# Designing a minibinder for a Clostridium DUF3783 domain-containing protein

Target sequence: MIGLNRKVLLVYGFNEEEKSILKKLVIENKIPSFKCIDKSMATNSLECILCDVDNSKYYGELPEEKVVLFNSCKDKEVTKAISTIKENISMDVIFAMVTETSVKWSFKELLEHLIEEREWFKNNSK

Starting binder: QSEREFRRFILRFKREFQRAARRGDRRRARRLVRDFLEAAREDFGSDTYLQYIAEALQYLKED

The predicted pose of the binder on its target:
Amino acid sequence: MIGLNRKVLLVYGFNEEEKSILKKLVIENKIPSFKCIDKSMATNSLECILCDVDNSKYYGELPEEKVVLFNSCKDKEVTKAISTIKENISMDVIFAMVTETSVKWSFKELLEHLIEEREWFKNNSK
Amino acid sequence: QSEREFRRFILRFKREFQRAARRGDRRRARRLVRDFLEAAREDFGSDTYLQYIAEALQYLKED
Repeated sequence: MIGLNRKVLLVYGFNEEEKSILKKLVIENKIPSFKCIDKSMATNSLECILCDVDNSKYYGELPEEKVVLFNSCKDKEVTKAISTIKENISMDVIFAMVTETSVKWSFKELLEHLIEEREWFKNNSK
Repeated sequence: QSEREFRRFILRFKREFQRAARRGDRRRARRLVRDFLEAAREDFGSDTYLQYIAEALQYLKED
């Protein structure tokens, strides 16, 4: 409950250099702060991750994607963060919002869904 | 909130944004981005893929 109102970015798939850049962007460009998701958290719900509750460890594989999830961020914060990250880190990032629906999903479920949506739109947006 | 409805919503946003951009209607373009984010947050849970927002922001940045 309390974590659901936390203004934070959940980030996955950034290497250590990229995370260092993200820290600078939080300070210098005033984008929201972030919490890293690592592969071992993949079967935990976003709700648990947001509340810093550690339920289980995942031992399998996850897709190698860069992901930024916006939790409780205002529209201008979302748009500024997207622009800032694309300019300074990578053009190849999946951006999504955490919602009342997705917050109850595991990160693995959400990541697989976002990849499926990306593929669908690649095939259907001509 | 079916996935089909969300996909139609995203494609409609793309079409409307491109129309506003061709007309140079930057106020409408910004409003479309705002309305998309609001609807995605409220109406379309886990289906909130922001790719077209990223493309829209590229257009608006040249302002």

All structures and changes in binding described here are computed, not measured.

## The binder's helices and loop

Step 1. Is the starting binder improved by p.Glu3Ala + p.Arg7Ala? Both swaps are in its first helix, and neither old residue has known contacts, because the design cannot be placed reliably on the target.

Prediction: It appears not; binding worsens. Placement remains uncertain, so contacts offer no explanation. The starting design remains the baseline, the best design so far.

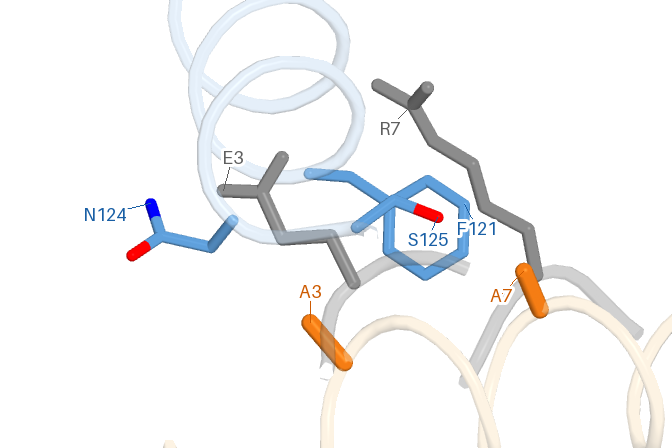
The p.Glu3Ala + p.Arg7Ala swaps near target Phe121, Asn124 and Ser125, with the old binder laid onto the new pose (old side chains gray, new ones orange, target residues blue). These views use one predicted model apiece and draw its polar contacts as dashes; the text counts only contacts that most of the models share.

Step 2. What is the expected affinity change for p.Ile10Asp + p.Leu37Asn + p.Gly45Asp? These lie in the first helix, second helix and following loop, respectively, with no established contacts.

Prediction: A decrease, again without a dependable pose. Making two hydrophobic helix residues polar may cost packing. The swaps are dropped.

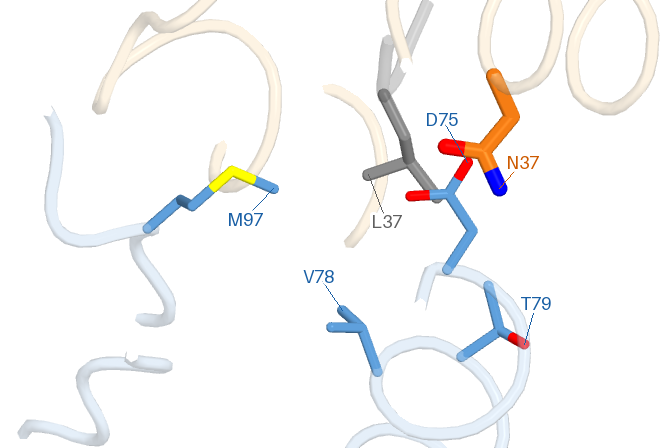
The p.Leu37Asn swap beside target Asp75, Val78, Thr79 and Met97.

Step 3. How would p.Tyr49Trp change engagement with the target? The partners of this loop tyrosine are so far unknown.

Prediction: It weakens engagement, and the binder's position stays unresolved. The larger ring may fit less well, so Tyr49 stays.

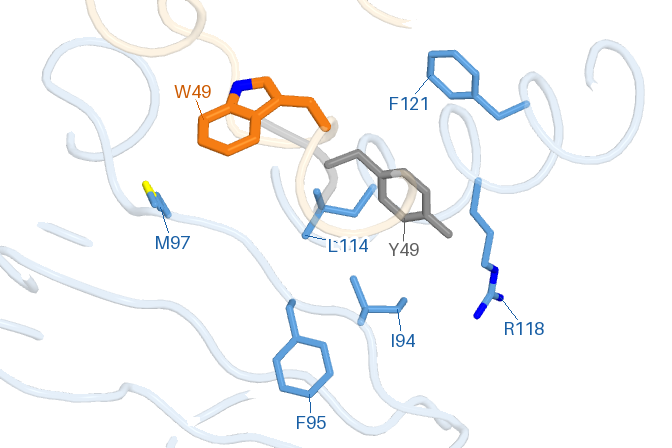
The p.Tyr49Trp swap among target Ile94, Leu114, Arg118 and Phe121.

Step 4. How should p.Ile10Trp + p.Leu57Glu rank against the baseline? Neither residue, in the first and third helices respectively, has assignable contacts.

Prediction: Below it. Without a trustworthy pose, the added bulk and added charge cannot be judged separately. Neither is kept.

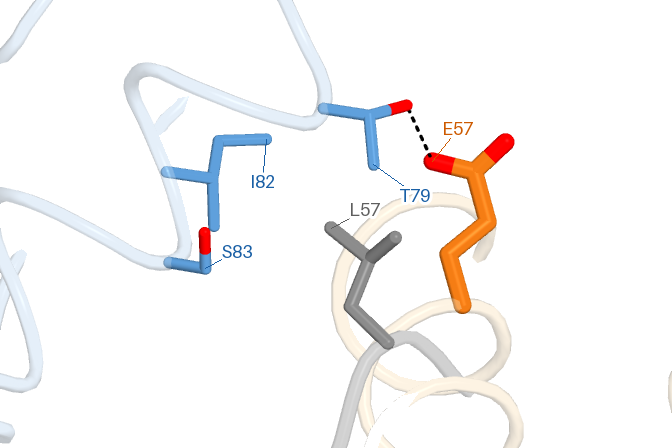
The p.Leu57Glu swap near target Thr79, Ile82 and Ser83.

## The loop and its surroundings

Step 5. Is the binder improved by p.Asp47Phe + p.Tyr52Val? Asp47 is in the loop and Tyr52 in the third helix, both without defined partners.

Prediction: It appears so, and a credible pose emerges. Phe47 rests against target His113 and Glu117, and Val52 against target Phe121. Removing a negative charge near Glu117 plausibly helps, though either swap could be responsible. This becomes the baseline.

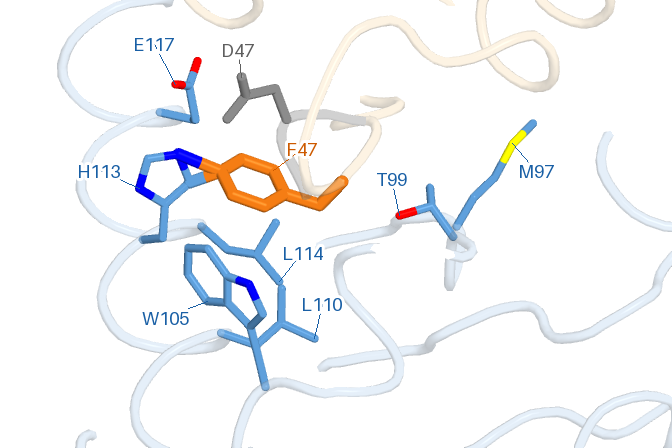
The p.Asp47Phe swap with target Trp105, His113, Leu114 and Glu117.

Step 6. What affinity change is expected from p.Glu38Gln + p.Leu50Phe? Glu38, in the second helix, grazes target Asp75. Loop residue Leu50 nestles among target Phe70, Ile82, Phe95, Ala96 and Met97, and forms a backbone-to-backbone hydrogen bond with Phe95.

Prediction: A large decrease, and the pose becomes unreliable. Phenylalanine may overfill the hydrophobic site and disturb the backbone pairing, although it is not tested alone. The baseline stands.

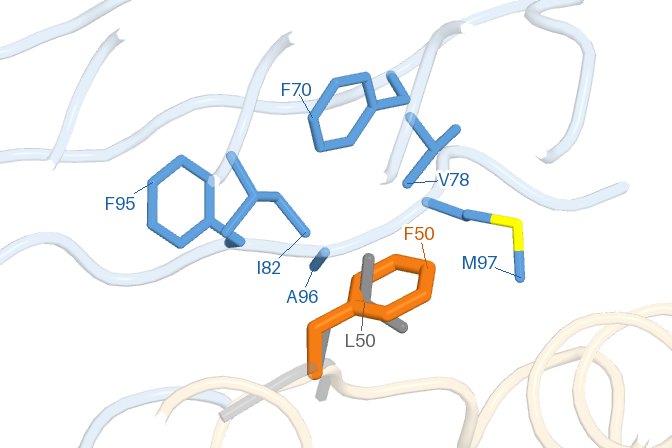
The p.Leu50Phe swap amid target Phe70, Ile82, Phe95 and Met97.

## Contacts along the helices

Step 7. How would p.Leu11Phe + p.Lys14Gln, both in the first helix, alter engagement? Leu11 lies against target Trp120, while Lys14 contacts target Phe121 and hydrogen-bonds to Ser125.

Prediction: They weaken it. Phe11 keeps Trp120 and reaches target Asn124, but Gln14 holds no lasting contact and binder Val52 leaves Phe121. Those losses probably outweigh the gain. Both swaps are discarded.

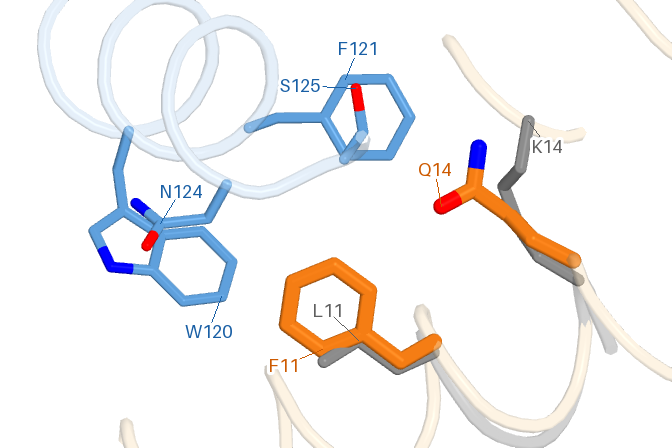
The p.Leu11Phe + p.Lys14Gln swaps facing target Trp120, Phe121, Asn124 and Ser125.

Step 8. Where should p.Phe47Leu + p.Ala54Leu rank? The loop's Phe47 leans on target His113 and Glu117, and the third helix's Ala54 on target Lys86.

Prediction: Below the baseline, with no dependable placement. Leucine may cover too little surface at 47, crowd position 54, or both. Neither swap is retained.

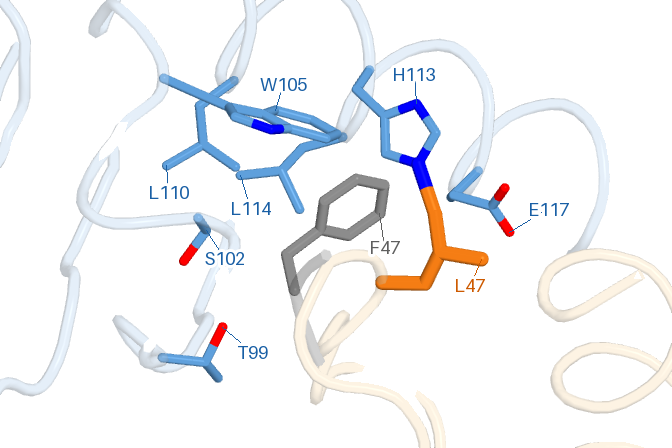
The p.Phe47Leu swap near target Trp105, His113 and Glu117.

Step 9. Do p.Arg34Gln + p.Leu37Ile improve the binder? In the second helix, Arg34 brushes target Asp75, and Leu37 sits against target Asp75 and Met97.

Prediction: It appears not; binding worsens. Gln34 still brushes Asp75, but Ile37 loses Met97. Isoleucine's earlier branching may limit its reach, and losing a positive charge near Asp75 may also matter. The baseline holds.

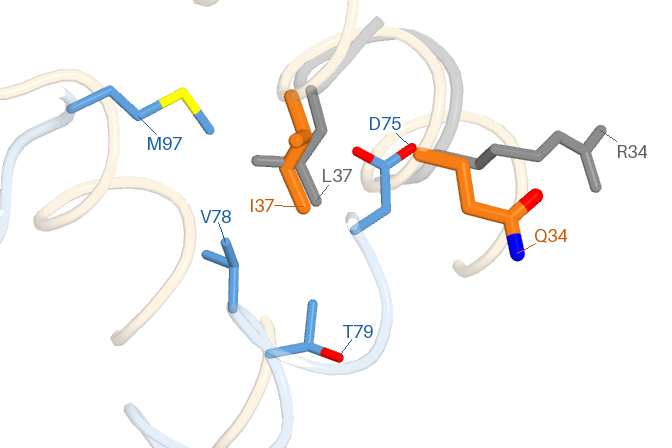
The p.Arg34Gln + p.Leu37Ile swaps beside target Asp75, Val78 and Met97.

Step 10. What is the expected affinity change for p.Glu38Asp + p.Gln51Tyr? Glu38 only skims target Asp75, and Gln51, in the third helix, only skims target Val93.

Prediction: A decrease. Tyr51 meets target Phe121, but Asp38 puts its negative charge close to Asp75. Repulsion is a possible cause, though the swaps are not separated. Both are dropped.

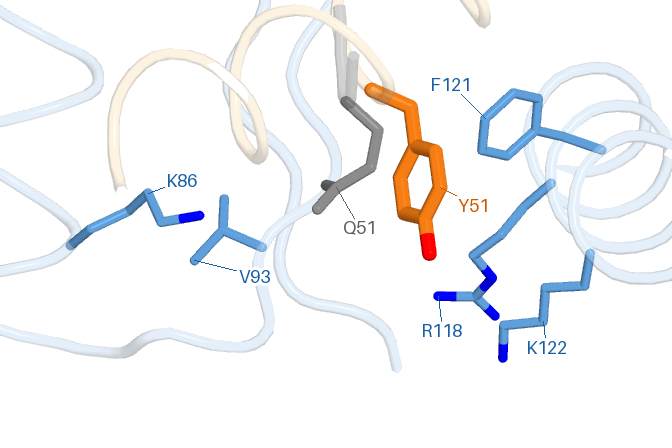
The p.Gln51Tyr swap near target Val93, Arg118 and Phe121.

## Around the target's Thr101, Trp105 and Met97

Step 11. How would p.Arg7Glu + p.Ser46Asp change engagement? Arg7 forms a salt bridge with target Glu117 and lies against Trp120. Loop residue Ser46 contacts target Thr101 and Trp105.

Prediction: They weaken it greatly, leaving the pose uncertain. Glu7 would turn attraction to Glu117 into repulsion, and Asp46 might partly bury a charge. Neither is carried forward.

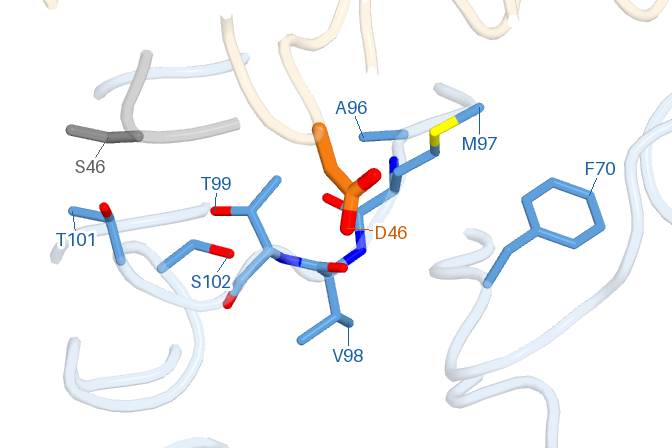
The p.Ser46Asp swap near target Thr99, Thr101 and Ser102, with the variant laid onto the earlier design's pose.

Step 12. How should p.Ser46Pro rank against the baseline? It replaces the same serine beside target Thr101 and Trp105.

Prediction: Above it. Pro46 keeps both contacts and adds target Ser102. Elsewhere, binder Lys14 gains a hydrogen bond to the backbone of target Ser125, and binder Leu37 reaches target Val78. Proline probably stiffens the loop while offering Trp105 a nonpolar ring. This lone swap enters the baseline.

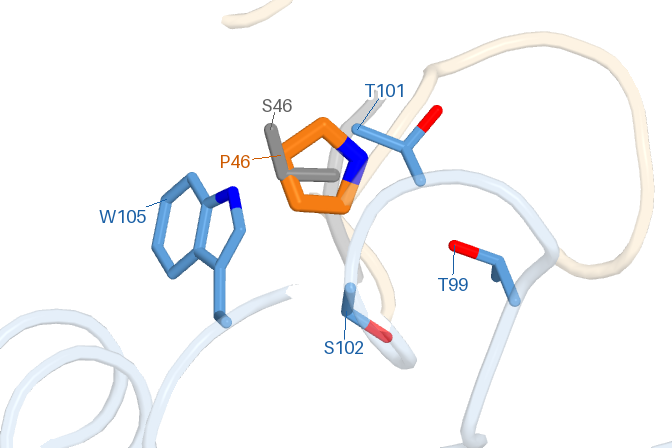
The p.Ser46Pro swap against target Thr101, Ser102 and Trp105.

Step 13. Is the binder improved by p.Thr48Ser + p.Ile53Val? Loop residue Thr48 touches target Met97 and hydrogen-bonds to its backbone. Ile53, in the third helix, grazes target Ile82.

Prediction: It appears so. Ser48 and Val53 make the same contacts as before, so these do not explain the gain. Both join the baseline.

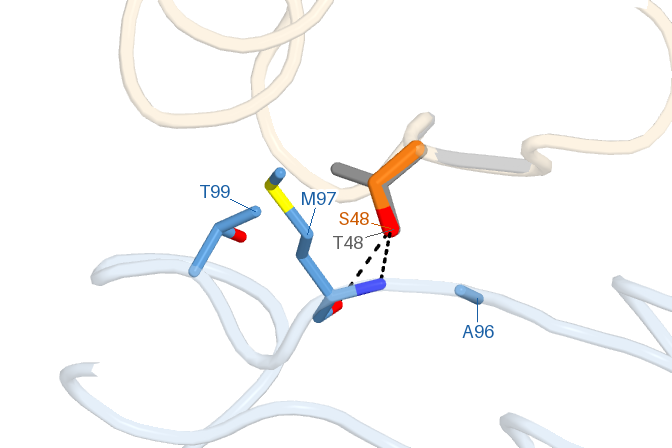
The p.Thr48Ser swap alongside target Ala96, Met97 and Thr99.

## Polar contacts and nearby packing

Step 14. What affinity change is expected from p.Val33Ile + p.Ala54Ser + p.Gln58Asp? Val33, in the second helix, skims target Thr79. In the third, Ala54's backbone hydrogen-bonds to target Lys86, and Gln58 lightly touches target Lys86 and Met91.

Prediction: An increase. Ile33 still skims Thr79, Ser54 adds a hydrogen bond to Lys86 while keeping the backbone one, and Asp58 forms a salt bridge with it. Better pairing with this lysine is the likely reason, though no swap is isolated. All three are kept.

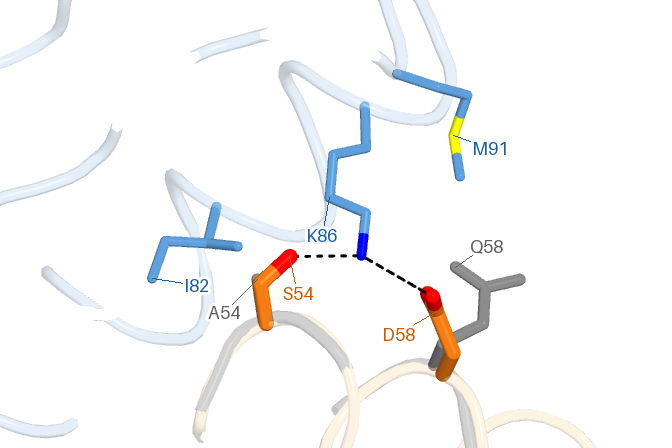
The p.Ala54Ser + p.Gln58Asp swaps near target Ile82, Lys86 and Met91.

Step 15. How would p.Arg41Met + p.Glu55Ile affect engagement? Arg41, in the second helix, hydrogen-bonds to the backbone of target Cys73, pairs with Asp75 and rests on Met97. Glu55, in the third, lies against target Phe121.

Prediction: They weaken it sharply. Ile55 retains Phe121, but Met41 keeps only Met97, and binder Leu37 loses its Met97 contact. Binder Ser48 gains a backbone-to-backbone hydrogen bond with Met97, and binder Glu38 is no longer close to Asp75, yet these apparently cannot offset the loss of arginine's polar bonds. The baseline stays.

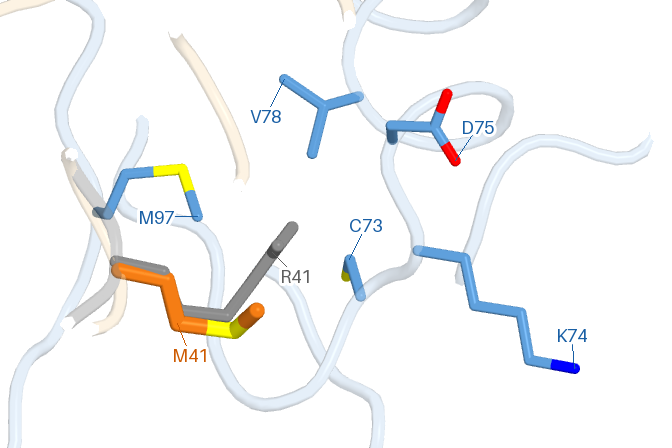
The p.Arg41Met swap beside target Cys73, Asp75 and Met97.

Step 16. Where should p.Ile10Leu + p.Lys14Tyr rank? In the first helix, Ile10 contacts target Trp120 and Phe121, while Lys14 touches target Ser125 and hydrogen-bonds to its backbone.

Prediction: Far below the baseline. Leu10 keeps only Phe121, and Tyr14 lies against Phe121 and Ser125 without the hydrogen bond. Either loss could explain the drop, and neither swap is kept.

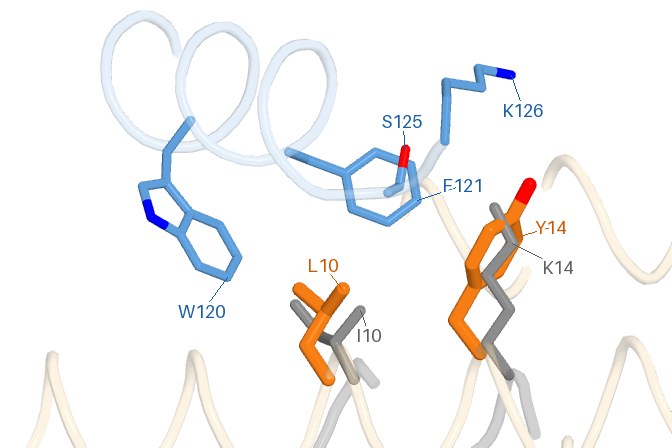
The p.Ile10Leu + p.Lys14Tyr swaps facing target Trp120, Phe121 and Ser125.

## What the target wants

The best design combines the swaps from steps 5, 12, 13 and 14. It is predicted to bind far better than the start, with a reliably modelled interface.

Final binder: QSEREFRRFILRFKREFQRAARRGDRRRARRLIRDFLEAAREDFGPFSYLQVVSEALDYLKED

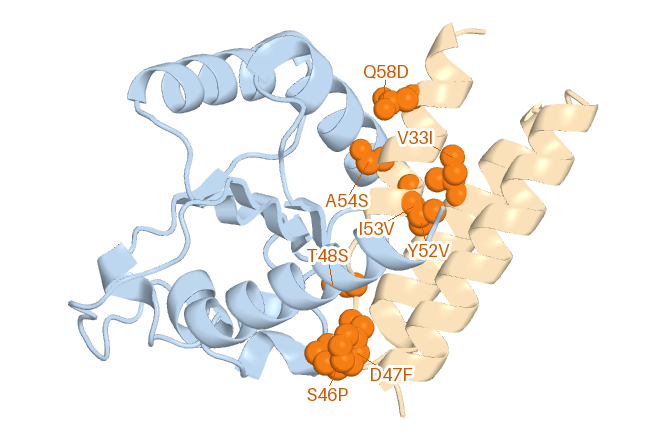
The whole final complex, with the target pale blue, the binder pale orange and side chains that differ from the start as orange spheres.

The predictions favor a closely fitted binder loop. It has proline at 46 against target Trp105, phenylalanine at 47 against Glu117, and a small hydroxyl residue at 48 bonding to Met97's backbone. Binder Tyr49 spans target Ile94, Leu114, Glu117, Arg118 and Phe121, while binder Leu50 fills the hydrophobic site by target Phe70 and Phe95.

On the helices, they favor aliphatic side chains: Ile10 and Leu11 at target Trp120, Leu37 at Val78 and Met97, Val52 at Phe121, and Leu57 at Thr79 and Ile82. Polar partners complete the modelled interface, with binder Arg41 at target Asp75, Lys14 at Ser125, Ser54 and Asp58 at Lys86, and Lys61 at Glu87.

The predictions argue against larger rings at binder positions 49 and 50, acidic residues at 7, 46 and 47, and replacing Ile10, Lys14, Leu37 or Arg41. Apart from position 49, these cautions rest on combined swaps and are less certain individually.